# Reshaping a nanobody's contacts with GrdX

The starting design is a nanobody set against a largely helical patch of GrdX, a protein from an unclassified Aminobacterium. Every structure and binding outcome here is a computational prediction, with nothing measured.

Target sequence: MRILSNNPRVISAFSQAESIKGSASLVLEFARKYIHVGFVLFAHPLAGNARLCRNPYRSVVLDGPQNEVCARSVLWIDDAIERLSRGQFDSDIAKQDDYSFIDYDLLLSTIRLNIT

Starting nanobody: QVQLVESGGGSVQAGGSLRLSCAASGNVRTILMMGWFRQGPGKEREGVASINTLEGSTYYTDSVKGRFTISQDNAKNTIYLQMNSLKPEDTAMYFCAGGRKYTNSWLTLKDVDYWGRGTQVTVSS

Predicted complex (target, then binder):
């Protein structure tokens, strides 16, 4: 299991998580690089849907690598990157802690549903 | 923010069994590791068993392997310690512990963020 995140809450909880210093879009671009060398997404990066495109924090969970590139993961990561490019992240400082928690909580749910 | 409440301690004859429970409340989604520690009279607190709340992976100290079983009920935010074939040297105060850091190994004392108040286990000869 490999985690990529710009979320301080996730980096604090998962010491082996790769900290991406930048936007949620940059996190997805790094995940795409891993996918093209055989890593597999646990879930669609925008699963959970409650204004995820506006959340400035993003965490991605990858499995593998496997020998072949996962076509589903390529489709999911490209769709997610495109959807984030259409909008603006919410920069409201008052909402940052809530956004951080939402991303963290969705990450935990993703891991629980896919570990077995 | 997180409270851990132990129950199920008591006195038992050697060879007997006890089951400890630890219920978590508050910000329980921050707890990624849970476990049991124990402290005997005049001794340092030592780890007994741990469980990863995401994966369900379990870890035991050598002296309890095969006798003790840690488990969880995620719906109730509760962990259990089933203690079988109890020995007088198992006599201690047993503490529930929780940690906010994910680990691929057992919960160490330095990584405990939350402690319960403890429950006494006494094993007589």
């Amino acid at each position: 299991m490999r985690i990529l995140s710009n979320n301080p809450r996730v980096i604090s909880a998962f010491s082996q998580a790769e900290s991406i210093k930048g936007s949620a879009s940059l996190v997805l671009e790094f995940a795409r690089k891993y996918i093209h060398v055989g890593f597999v997404l646990f879930a669609h990066p925008l699963a959970g849907n409650a204004r995820l495109c506006r959340n400035p924090y993003r965490s991605v969970v990858l499995d593998g690598p496997q020998n072949e590139v996962c076509a589903r993961s390529v489709l999911w990561i490209d769709d997610a990157i495109e959807r984030l490019s259409r909008g603006q992240f919410d920069s409201d400082i008052a909402k940052q802690d809530d956004y951080s928690f939402i991303d963290y909580d969705l990450l935990l749910s993703t891991i629980r549903l896919n570990i077995t | 923010q997180v409270q851990l409440v132990e129950s199920g301690g008591g006195s038992v004859q050697a060879g007997g069994s006890l089951r400890l429970s630890c219920a978590a409340s508050g910000n329980v989604r921050t707890i990624l590791m849970m476990g049991w520690f124990r402290q005997g009279p005049g001794k340092e607190r030592e780890g007994v068993a741990s469980i990863n709340t995401l994966e369900g992976s379990t870890y035991y100290t050598d002296s309890v392997k095969g006798r003790f079983t840690i488990s969880q009920d995620n719906a109730k935010n509760t962990i259990y310690l089933q203690m079988n074939s109890l020995k007088p040297e198992d006599t201690a105060m047993y503490f529930c512990a929780g940690g906010r850091k994910y680990t691929n190994s057992w919960l160490t004392l330095k990584d405990v963020d939350y402690w319960g108040r403890g429950t006494q286990v006494t094993v007589s000869s």

Residues are numbered sequentially along each chain, without an antibody numbering scheme.

In CDR1, the binder's Arg29 forms a salt bridge with the target's Asp105, and Leu32 rests on the target's Phe14 and Leu108. In CDR2, Leu54 nestles among the target's Phe14, Leu108, Ile111 and Arg112, while Glu55 lies against its Ile115. In CDR3, Tyr102 meets the target's Met1 and Phe14 and makes a backbone-to-backbone hydrogen bond with its Ala13.

Every replacement is in the binder, and each mutant is compared with the template, the best design so far.

## L32V and L54G

Do L32V and L54G together raise predicted affinity, lower it or leave it alone? They lower it sharply, and the mutant has no reliable pose. Both leucines cover the target's Phe14 and Leu108. Valine is shorter and glycine has no side chain, so lost hydrophobic packing is a likely cause, though the two effects cannot be separated.

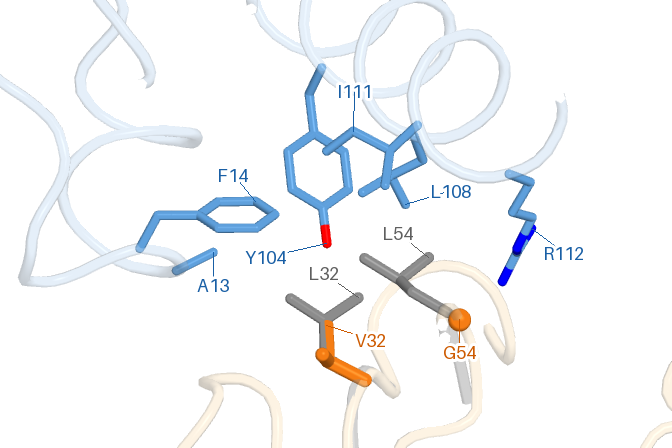
L32V and L54G overlaid on the earlier pose near the target's Phe14 and Leu108, with old side chains gray, new ones orange and target residues blue. Throughout, dashed lines are the polar contacts of just the one model drawn; the text goes by what most predictions agree on, which may be fewer bonds.

## R29N and I31V

Would R29N with I31V change predicted binding? Yes, it becomes much stronger. Asn29 trades the salt bridge for hydrogen bonds to the target's Asp105, Ser109 and Arg112, and leans on its Leu108. The backbone at position 31, previously without a steady contact, now bonds to Arg112, as does the binder's Thr53. The binder's Thr30 also reaches the target's Tyr104, while Leu54 leaves Leu108.

A compact, neutral amide may let the loop settle around Arg112, which another arginine could repel, but neither replacement is tested alone. This mutant becomes the template.

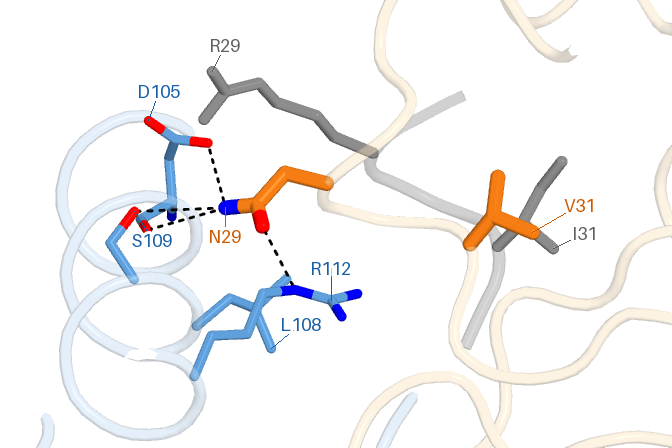
R29N and I31V beside the target's Asp105, Leu108, Ser109 and Arg112.

## T30S and Y102L

If we make T30S and Y102L, do we lose predicted affinity? Yes, a great deal. Without threonine's methyl group, Ser30 only grazes the target's Tyr104 and Leu108. Leu102 keeps the backbone bond to the target's Ala13 and the contact with Phe14, but has no aromatic ring. Either change could loosen the fit.

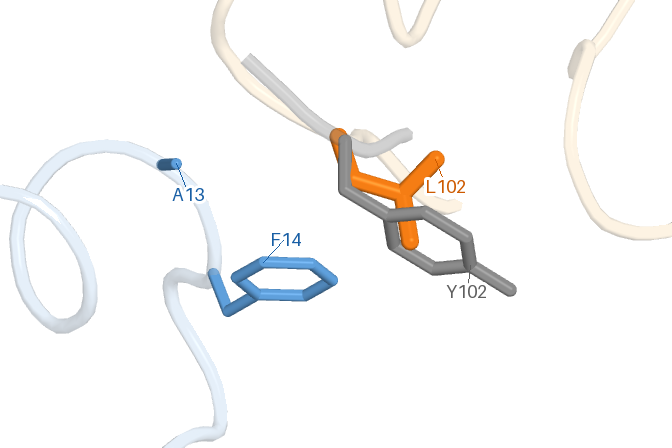
Y102L with the target's Ala13 and Phe14.

## S57K

Is S57K predicted to help, hurt or make no difference? It makes essentially none. Neither serine nor lysine at this CDR2 position holds a steady contact with the target, which probably explains the tolerance. The template keeps Ser57.

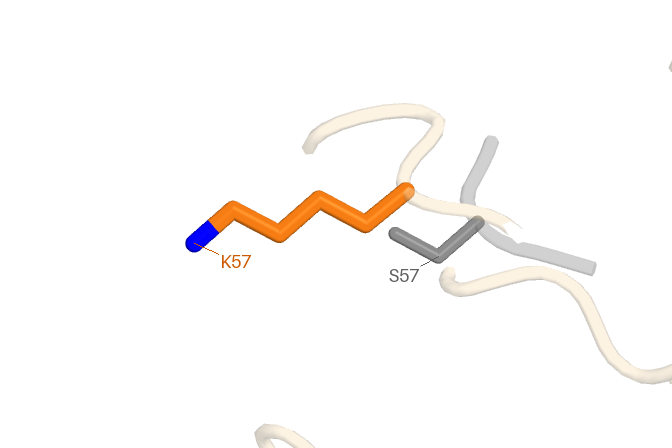
S57K, with no target residue close enough to draw.

## T30K and L54S

Would T30K with L54S bind any differently in the model? Yes, far more weakly, with no dependable pose. Lysine puts a long, charged chain where Thr30 meets the target's Tyr104. Serine is small and polar, a poor substitute for leucine against the target's Phe14 and Ile111. Both may contribute.

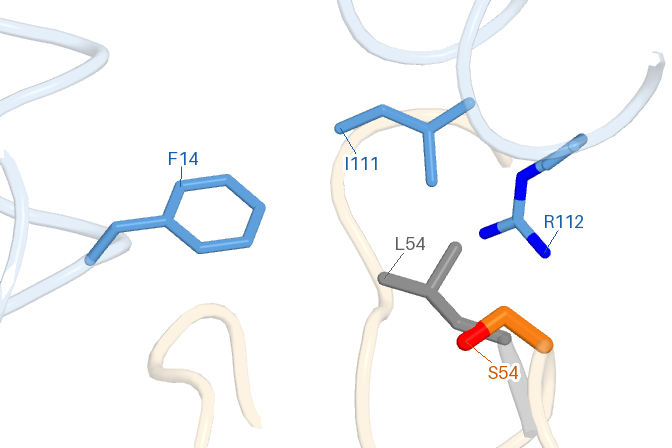
L54S overlaid on the earlier pose, with the target's Phe14, Ile111 and Arg112.

## V28W and R100M

Do V28W and R100M cost predicted affinity? No, it stays about the same. Val28 only brushes the target's Arg112, and tryptophan finds no steady partner. Met100, like the arginine before it, skims the target's Ala13 and Tyr104. The binder's Lys101 gains a hydrogen bond to the backbone of the target's Ser12, without an overall benefit, so the template stands.

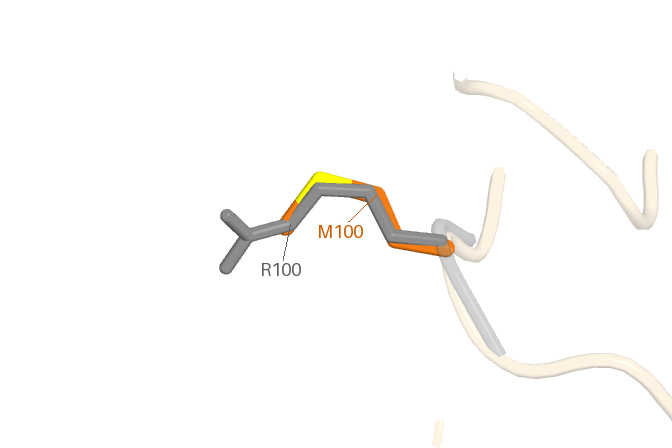
R100M, with no target residue near enough to show.

## V28E and K101Q

Do V28E and K101Q enhance, reduce or preserve predicted affinity? They reduce it greatly, leaving no trustworthy pose. The contacts do little to explain this: Val28 is only loosely near the target's Arg112, and Lys101 near its Ser12 and Ala13. Both replacements make the binder more negative, which might matter.

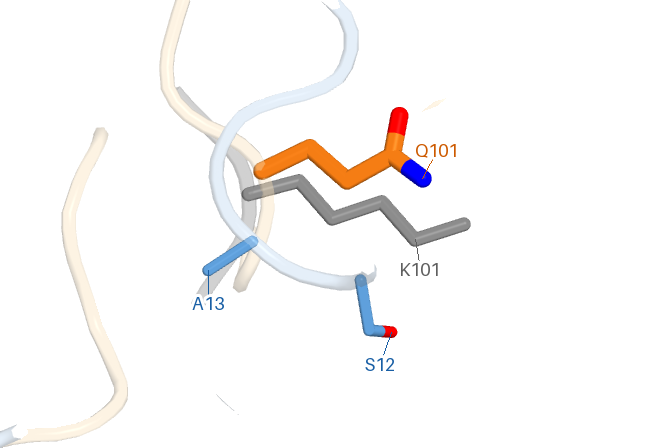
K101Q beside the target's Ser12 and Ala13.

## R100L

Would R100L alter predicted binding? Yes, it strengthens it. Leucine, like arginine, makes only glancing contact with the target's Ala13 and Tyr104, so no new interaction at this position accounts for the gain. It may suit the shape of CDR3 better. R100L joins R29N and I31V in the template.

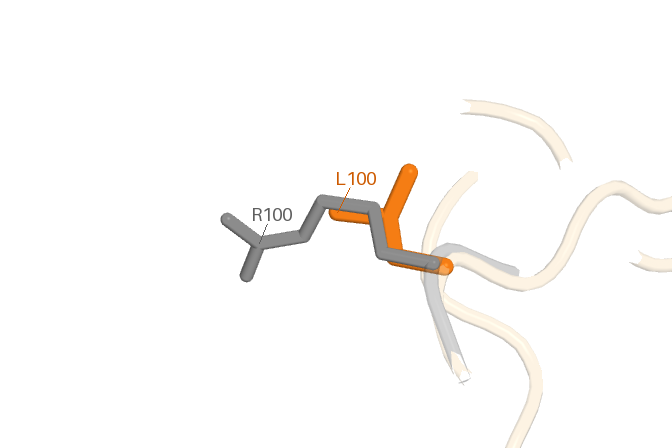
R100L, with no target residue within drawing range.

## L32Y and E55W

If we make L32Y and E55W, does predicted affinity fall? Yes, steeply, and no convincing pose remains. Leu32 fits against the target's Phe14 and Leu108, and Glu55 against its Ile115. Large rings could crowd either site, and the pair does not reveal which matters more.

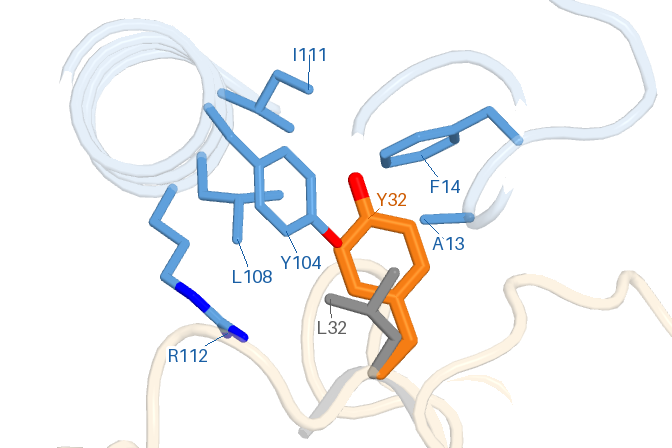
L32Y overlaid on the earlier pose, near the target's Phe14, Tyr104 and Leu108.

## L54R

Is L54R favorable, unfavorable or neutral for predicted affinity? It is strongly unfavorable, and the model cannot place the binder reliably. Leu54 sits against the target's Phe14, Ile111 and Arg112. Arginine would bring a positive charge into a greasy site beside another positive charge. This single replacement shows that position 54 matters in its own right.

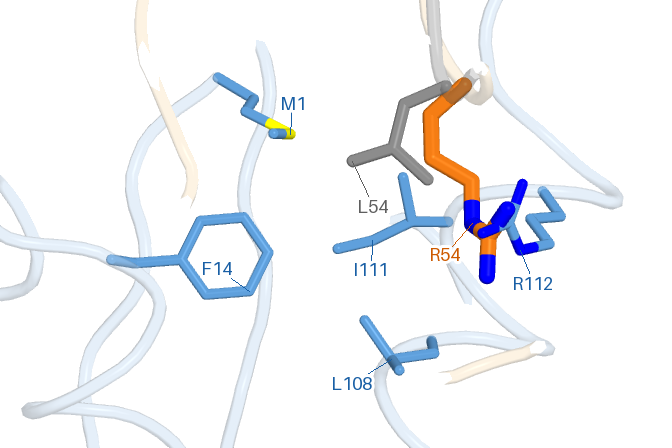
L54R overlaid on the earlier pose, near the target's Phe14, Ile111 and Arg112.

## N29L and L54F

Would N29L with L54F shift predicted binding? Yes, it becomes much weaker, without a credible pose. Leucine cannot make Asn29's side-chain hydrogen bonds to the target's Asp105 and Arg112. Phenylalanine keeps position 54 hydrophobic but may be too bulky beside the target's Phe14 and Ile111. Either could be responsible.

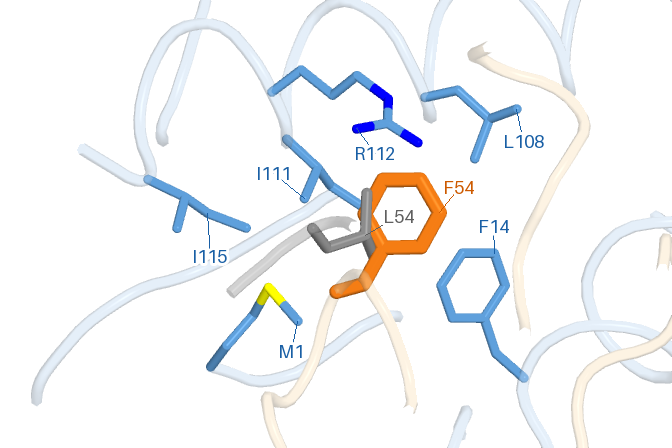
L54F among the target's Phe14, Leu108, Ile111 and Arg112.

## L100V

Do we give up predicted affinity with L100V? Yes, it falls. Valine has the same faint contact with the target's Ala13 and Tyr104 as leucine, so the contacts offer no explanation. Its shorter chain, branched next to the backbone, may suit the loop less well.

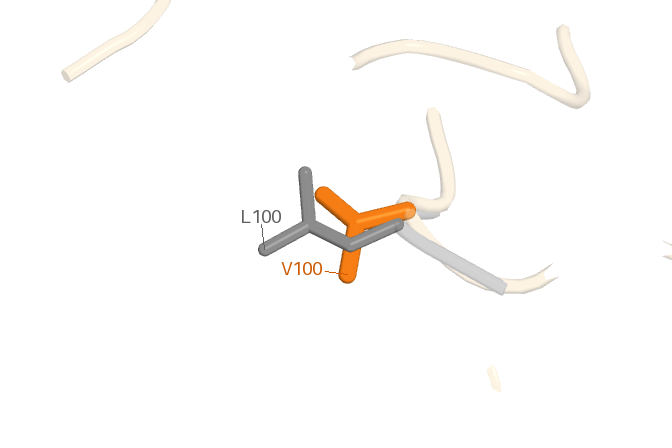
L100V, with no target residue close enough to appear.

## L100F

Does L100F improve, weaken or preserve predicted binding? It weakens it. The ring skirts the target's Ser12 as well as Ala13 and Tyr104, but settles on none of them. With valine also behind leucine, shape seems to count for more here than hydrophobicity alone.

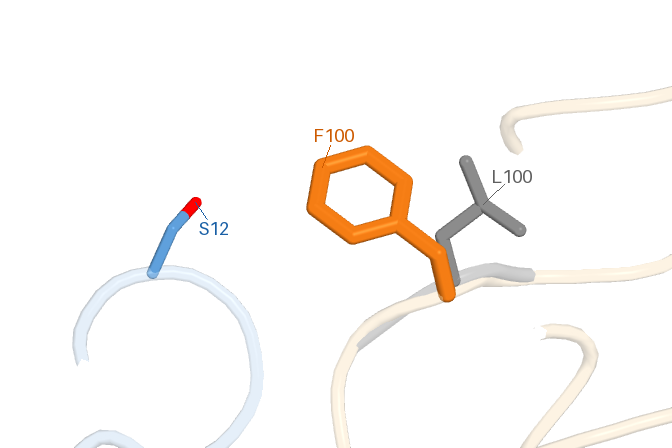
L100F near the target's Ser12.

## E55F

Would E55F make a difference to predicted binding? Yes, it becomes weaker. Phe55 keeps the contact with the target's Ile115 and adds its Met1, and the binder's Lys101 gains a hydrogen bond to the target's Ser12. However, the binder's Tyr102 loses Met1. The new ring may simply take over a partner that CDR3 was using to better effect.

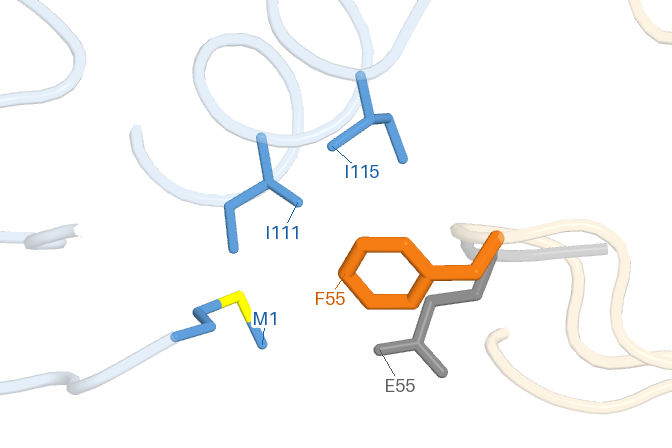
E55F with the target's Met1, Ile111 and Ile115.

## T53H and Y102W

If we make T53H and Y102W, is predicted affinity lost? Yes, heavily, and no reliable pose emerges. Thr53 bonds to the target's Arg112 through both backbone and side chain, a geometry histidine may not reproduce. Tryptophan may also overfill Tyr102's place by the target's Met1, Ala13 and Phe14. Their separate effects are unknown.

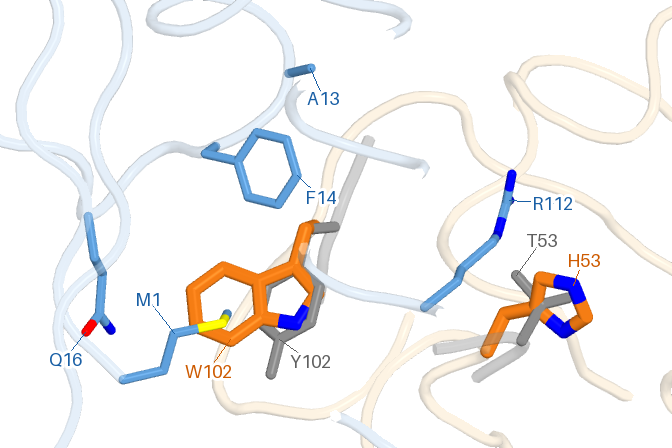
Y102W and T53H near the target's Met1, Ala13, Phe14 and Arg112.

## N29Y

Does N29Y raise, lower or maintain predicted affinity? It lowers it drastically, with no dependable pose. Asn29 lies on the target's Leu108 and bonds to its Asp105 and Arg112. Tyrosine can form hydrogen bonds too, but its hydroxyl sits beyond a large ring, probably too far out to serve the same partners.

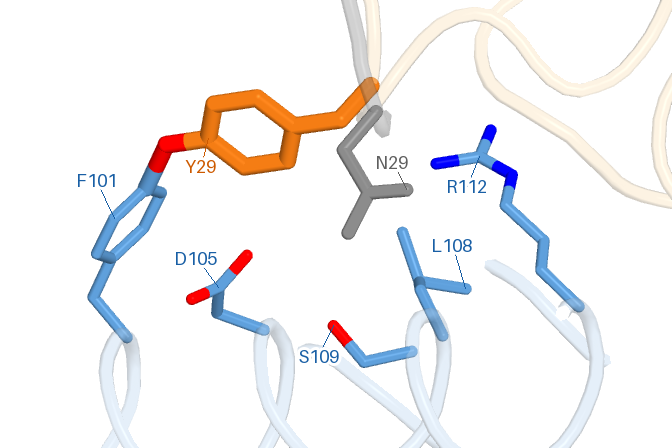
N29Y near the target's Asp105, Leu108, Ser109 and Arg112.

## The resulting design

The best design carries R29N, I31V and R100L. It is predicted to bind far better than the starting nanobody, although confidence in its modelled interface is only moderate.

Final nanobody: QVQLVESGGGSVQAGGSLRLSCAASGNVNTVLMMGWFRQGPGKEREGVASINTLEGSTYYTDSVKGRFTISQDNAKNTIYLQMNSLKPEDTAMYFCAGGLKYTNSWLTLKDVDYWGRGTQVTVSS

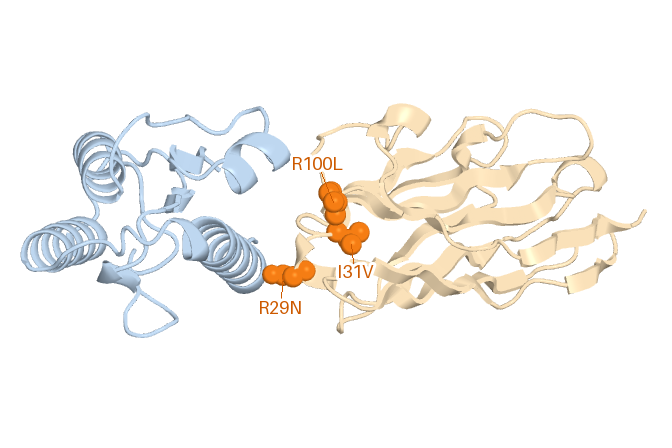
The whole final complex, with the target pale blue, the binder pale orange and side chains that differ from the start as orange spheres.

## What GrdX wants from a binder

The predictions favor a compact polar network around the target's Arg112. The binder's Asn29 bridges it to Asp105, with Thr53 and the backbone of Val31 adding hydrogen bonds. A small, neutral side chain that can form hydrogen bonds appears to suit position 29.

Beside that network, they favor medium-sized hydrophobic side chains: the binder's Leu32 on the target's Phe14 and Leu108, and Leu54 on Phe14, Ile111 and Arg112. In CDR3, Tyr102 covers the target's Met1 and Phe14 and bonds to the Ala13 backbone, while Lys101 reaches Ser12. Leucine does best at position 100 despite little direct contact, and position 57 tolerates lysine.

The clearest things to avoid are arginine at 54, tyrosine at 29, phenylalanine at 55, and valine or phenylalanine in place of Leu100. Smaller or larger residues at 32, 54 and 102 also fare badly in the predictions, though that evidence comes mostly from paired replacements.